The target is Mediator of RNA polymerase II transcription subunit 31, from Fungi incertae sedis.

Target sequence: MSEAIVPDSSMLSDSATQKTEPLNGMQEDKLAKERFEVELEFVQCLANPWYINFLAQQGYFDQPAFVNYLKYLRYWQKPEYARFVVYPNALAFLDLLQYQSFRDEMKKVEKATWVHEQQYFHWRWPNLQPQEE

Starting antibody, heavy and light variable chains, each numbered sequentially from its own first residue: VH: DVQLQESGPSLVKPSQTLSLTCSVTGDSDDSPYRSWIRKFPGNRLEYMGYVLLGGMTLYNPSLKSRISITRDTSKNQYYLDLNSVTTEDTATYYCANGSGDYWGQGTLVTVSA VL: DIVLTQSPATLSVTPGNSVSLSCRASQSVSNYLHWYQQKSHESPRLLIKFASKLVSGIPSRFSGSGSGTDFTLSINSVETEDFGMYFCQQDLIEPYTFGGGTKLEIK

Every structure here, and every verdict of better, worse or unchanged, is a computed estimate and not a measurement.

The first step makes one replacement in the starting antibody, heavy L58R. It is expected to make no real difference, so the working design keeps L58. This residue sits in CDR-H2, where L58 lies against the target's W114. R58 stays against W114 and adds a salt bridge with the target's E110, but it also brings its positive charge close to the target's K111. The new attraction and the new repulsion may roughly cancel.

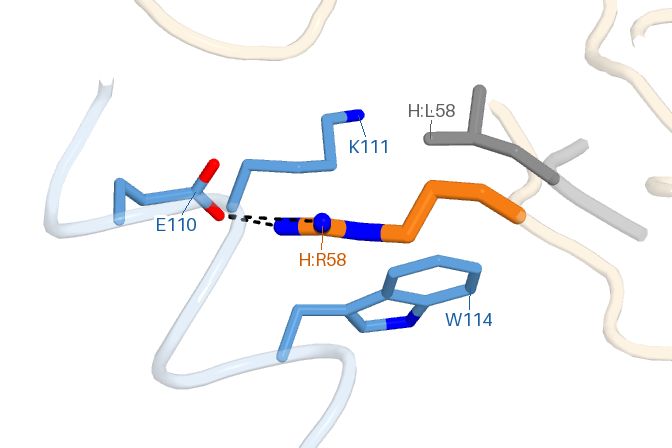
Close-up of heavy L58R with the target's E110, K111 and W114; the old side chain is gray, the new one orange and the target blue. Throughout, dashed lines are the polar contacts of just the one model drawn; only those that persist from model to model count as bonds in the text.

The second step combines heavy Y33F, heavy L52V and heavy L58R. Together they are expected to help greatly, and all three enter the working design. In CDR-H1, Y33 touches the target's S101, F102 and E105; F33, which lacks the hydroxyl, keeps F102 and E105. In CDR-H2, L52 rests on the target's L96, while the smaller V52 makes only light contact with L96 and W114. R58 forms the same contacts as before. Since L58R alone made no real difference in this same starting antibody, the predicted gain seems to need Y33F, L52V or both, perhaps because a less polar F33 suits the ring of F102. The step cannot divide the credit.

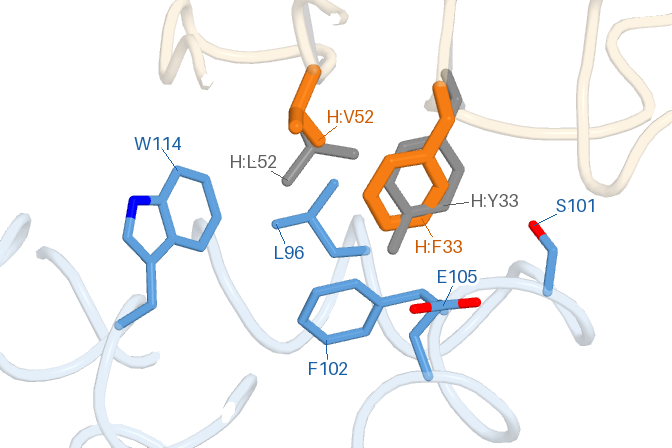
Close-up of heavy Y33F and heavy L52V with the target's L96, S101, F102, E105 and W114.

The third step pairs heavy D29L with heavy Y50S. The pair is expected to hurt badly, and the working design stays as it was. D29, in CDR-H1, only grazes the target's Y99. Y50, in CDR-H2, has a hydrogen bond to the target's K111. With both residues replaced, the prediction no longer settles on a reliable placement of the antibody, so no new contacts can be read. S50 is far smaller than Y50 and probably cannot fill its role at K111, but D29L changes at the same time and may share the blame.

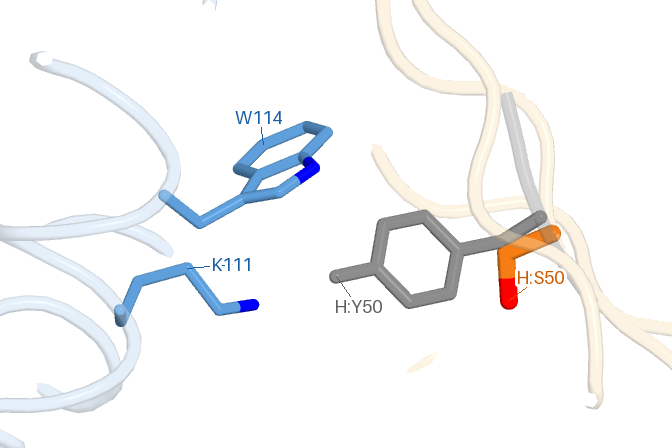
Close-up of heavy Y50S with the target's K111 and W114.

Next comes a single light-chain replacement, D91Y. It is expected to help, by a plain margin, and Y91 joins the working design. Position 91 lies in CDR-L3. There D91 has a salt bridge with the target's K108, but its negative charge also sits close to the target's E105. Y91 gives up both charge effects and keeps the hydrogen bond that the residue's backbone makes to K108. Nearby, light Y96 gains a hydrogen bond to K108. Relief from the repulsion at E105 probably outweighs the lost attraction to K108.

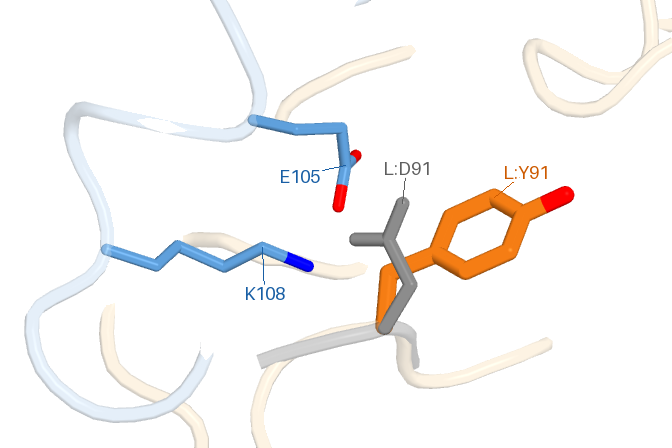
Close-up of light D91Y with the target's E105 and K108.

The fifth step brings in heavy S28G, heavy Y50F and heavy L53Y. This trio is expected to hurt badly, and none of it is kept. S28, in CDR-H1, lightly touches the target's Y99. In CDR-H2, Y50 hydrogen-bonds to K111, and L53 nestles against the target's L96 and Y99. The altered antibody again has no dependable predicted placement. F50 keeps the aromatic ring but lacks the hydroxyl, so losing the hydrogen bond to K111 is one plausible cause. The bulkier Y53 is another, and the step does not separate them.

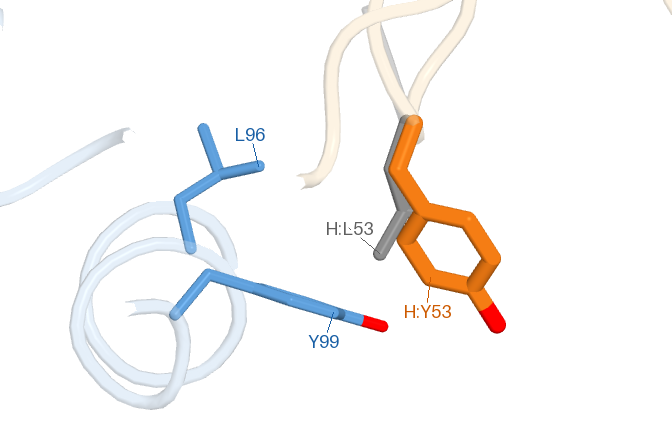
Close-up of heavy L53Y, laid onto the earlier design's pose, with the target's L96 and Y99.

Three neighbors in CDR-H2 change in the sixth step: heavy L53I, heavy T57M and heavy R58M. The combination is expected to hurt badly, so L53, T57 and R58 all remain. I53 still meets the target's Y99 but loses L96. M57, like T57, makes only slight contact with W114. M58 stays against W114 but, being uncharged, has no salt bridge with E110 and no repulsion from K111. The missing salt bridge may contribute, though gaining it in the first step made no real difference, so it is unlikely to be the whole story.

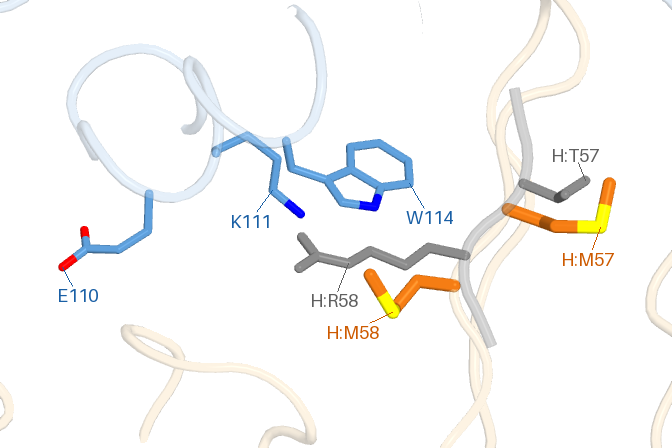
Close-up of heavy R58M and heavy T57M with the target's E110, K111 and W114.

The seventh step is light I93T, in CDR-L3. It is expected to make no real difference, and I93 stays. Neither I93 nor T93 has a lasting contact with the target, which probably explains why exchanging a greasy side chain for a polar one matters so little. The only recorded change is elsewhere, where light F50 comes to rest on the target's D104.

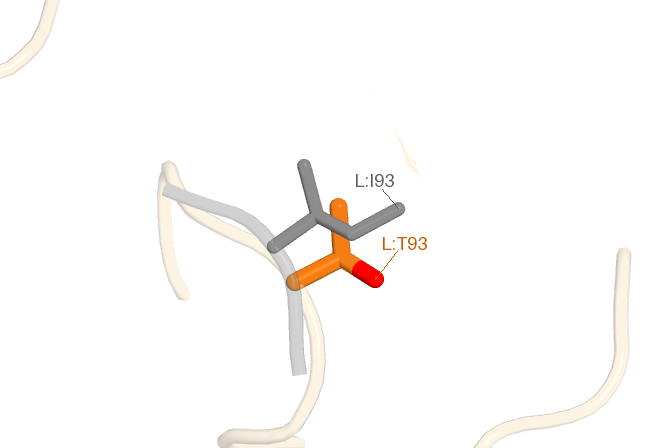
Close-up of light I93T; no target residue is close enough to be drawn.

Two CDR-H1 replacements follow, heavy D29H and heavy S31R. As a pair they are expected to hurt badly, and the working design is unchanged. D29 just reaches the target's Y99, while S31 has a hydrogen bond to the target's S101. Once more the prediction gives no trustworthy placement for the altered antibody. R31 is much longer than S31 and carries a charge, so it may not fit where the small side chain did. D29H could also be at fault.

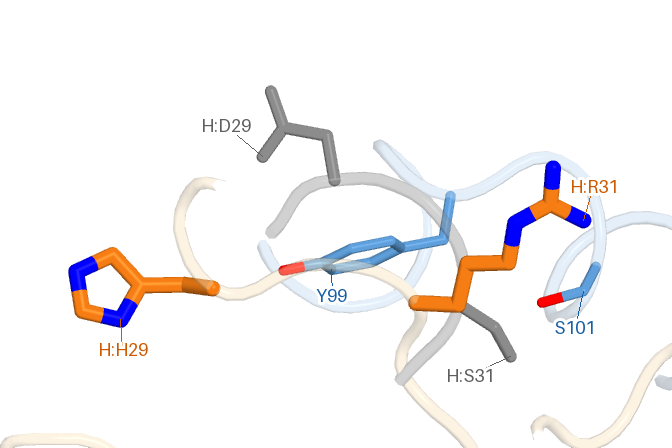
Close-up of heavy D29H and heavy S31R, laid onto the earlier design's pose, with the target's Y99 and S101.

The ninth step makes one replacement, heavy T57A in CDR-H2. It is expected to hurt, plainly though not drastically, and T57 is retained. Both T57 and A57 make only faint contact with the target's W114. Elsewhere the contacts even grow: the backbone of heavy D30 hydrogen-bonds to S101, and heavy Y50 leans on W114. The contacts therefore do not explain the predicted loss.

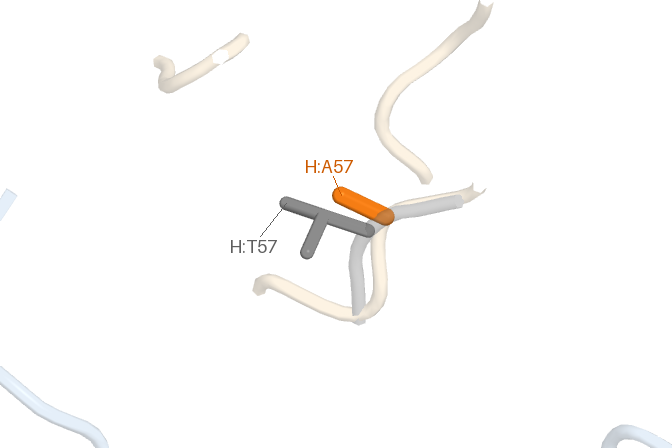
Close-up of heavy T57A; no target residue is close enough to be drawn.

The tenth step joins heavy S31R to two light-chain replacements, Y32F and L92M. The set is expected to hurt badly, and the working design does not take it up. Light Y32, in CDR-L1, and light L92, in CDR-L3, both lie against the target's K108, while heavy S31 holds its hydrogen bond to S101. No reliable placement emerges for the altered antibody. R31 appeared in an earlier step with an equally poor prediction, so its size and charge are again suspect, but neither step tests it alone.

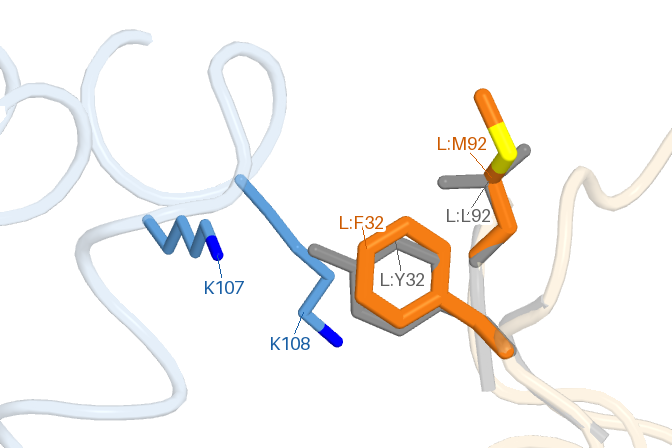
Close-up of light Y32F and light L92M, laid onto the earlier design's pose, with the target's K107 and K108.

The eleventh step pairs heavy S31D with light N31K. Together they are expected to help, by a plain margin, and both are carried forward. In CDR-H1, D31 is still compact and polar, and it keeps the hydrogen bond to the target's S101 that S31 had. In CDR-L1, neither N31 nor K31 has a steady contact with the target. The listed contacts are thus the same before and after: they show that D31 is accommodated, but not where the predicted gain comes from or which replacement supplies it.

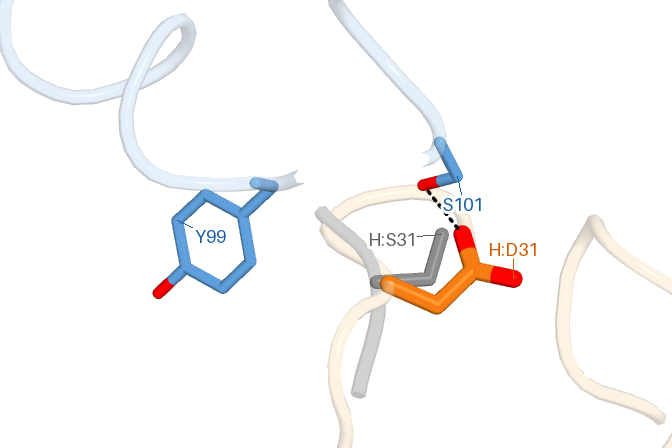
Close-up of heavy S31D with the target's Y99 and S101.

The twelfth step is light E94N, in CDR-L3. It is expected to make no real difference, and E94 stays in the working design. E94 forms a salt bridge with the target's K111 but also sits near the target's E110, which has the same charge. The neutral N94 loses the salt bridge and only skims E110. Attraction and repulsion disappear together, which may be why the two versions come out level.

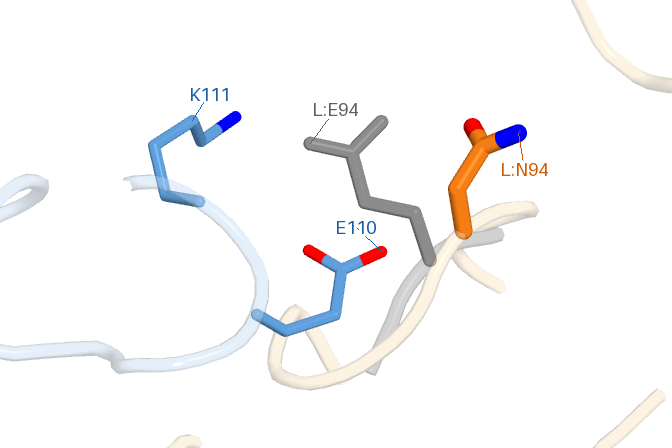
Close-up of light E94N with the target's E110 and K111.

The thirteenth step combines heavy R34Q with heavy T57A. The pair is expected to hurt, again plainly, and neither is kept. Position 34, in CDR-H1, has no steady contact with the target as R or as Q. A57 keeps the same faint touch on W114, and heavy Y50 gains contact with W114. The contacts do not account for the loss. T57A alone was predicted to cost about as much in an earlier working design, so it may be enough to explain this result, though R34Q is never tested separately.

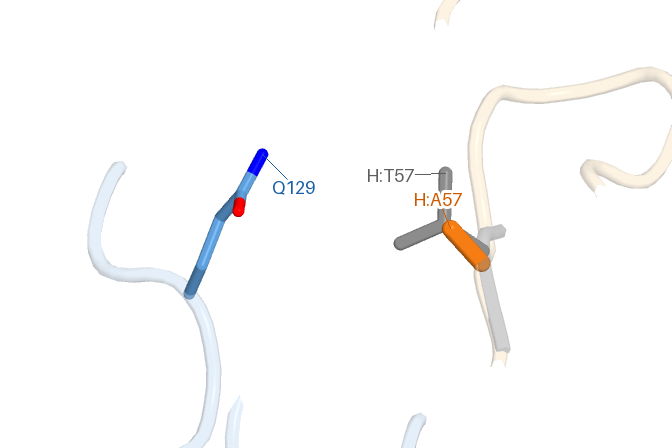
Close-up of heavy T57A with the target's Q129.

The fourteenth step gathers heavy M56L, light Y91T and light Y96F. They are expected to hurt badly, and the working design stands. Heavy M56, in CDR-H2, lies against the target's W114 and Q118. In CDR-L3, Y91 hydrogen-bonds to K108 through its backbone, and Y96 has hydrogen bonds to E105, K108 and K111. The prediction finds no dependable placement for the altered antibody. F96 has no hydroxyl with which to keep those bonds, which makes it a reasonable suspect, but the other two replacements cannot be cleared.

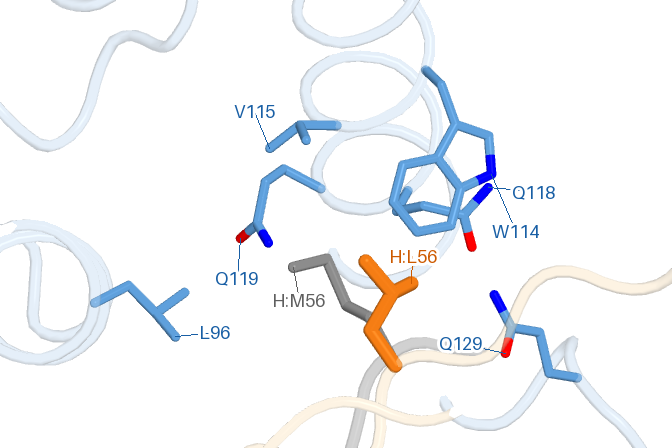
Close-up of heavy M56L, laid onto the earlier design's pose, with the target's L96, W114, V115, Q118, Q119 and Q129.

That was the last step, and the best design overall is the one from the eleventh. It carries heavy D31, F33, V52 and R58 with light K31 and Y91, and is predicted to bind far better than the starting antibody.

Final design, heavy and light chains: VH: DVQLQESGPSLVKPSQTLSLTCSVTGDSDDDPFRSWIRKFPGNRLEYMGYVVLGGMTRYNPSLKSRISITRDTSKNQYYLDLNSVTTEDTATYYCANGSGDYWGQGTLVTVSA VL: DIVLTQSPATLSVTPGNSVSLSCRASQSVSKYLHWYQQKSHESPRLLIKFASKLVSGIPSRFSGSGSGTDFTLSINSVETEDFGMYFCQQYLIEPYTFGGGTKLEIK

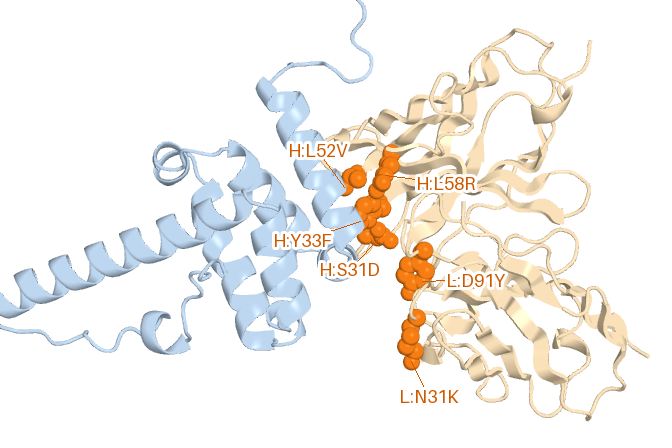
The whole final complex, target pale blue and antibody pale orange, with the side chains that differ from the start as orange spheres.

Taken together, the predictions favor an antibody that offers this target both greasy surface and well-placed polar groups. On the heavy chain, P32 and L53 cover the target's L96 and Y99, F33 meets F102, and M56 lies against W114 and Q118. Compact, greasy side chains look suitable at 52 and 53, though 52 and 53 were only ever changed alongside other residues. Y50 deserves protection: both steps that replace it are expected to hurt badly, though each changes something else too. Position 31 appears to want a small polar residue, S or D, that can bond to S101, and R is best avoided there. T57 is worth keeping even though its contacts do not show why.

The target's charges are mixed, with E105 and E110 close to K108 and K111, so a charged side chain can gain from one neighbor and lose to another. R58 reaches E110 while resting on W114, but its value shows only in company. On the light chain, Y91 is favored over D91, which sits too near E105. Y96, with its hydroxyl, looks worth keeping for its bonds to E105, K108 and K111, as do Y32 and L92 against K108, though none of these three was tested alone. Light 93 and 94 tolerate the replacements tried, so they seem to be freer positions.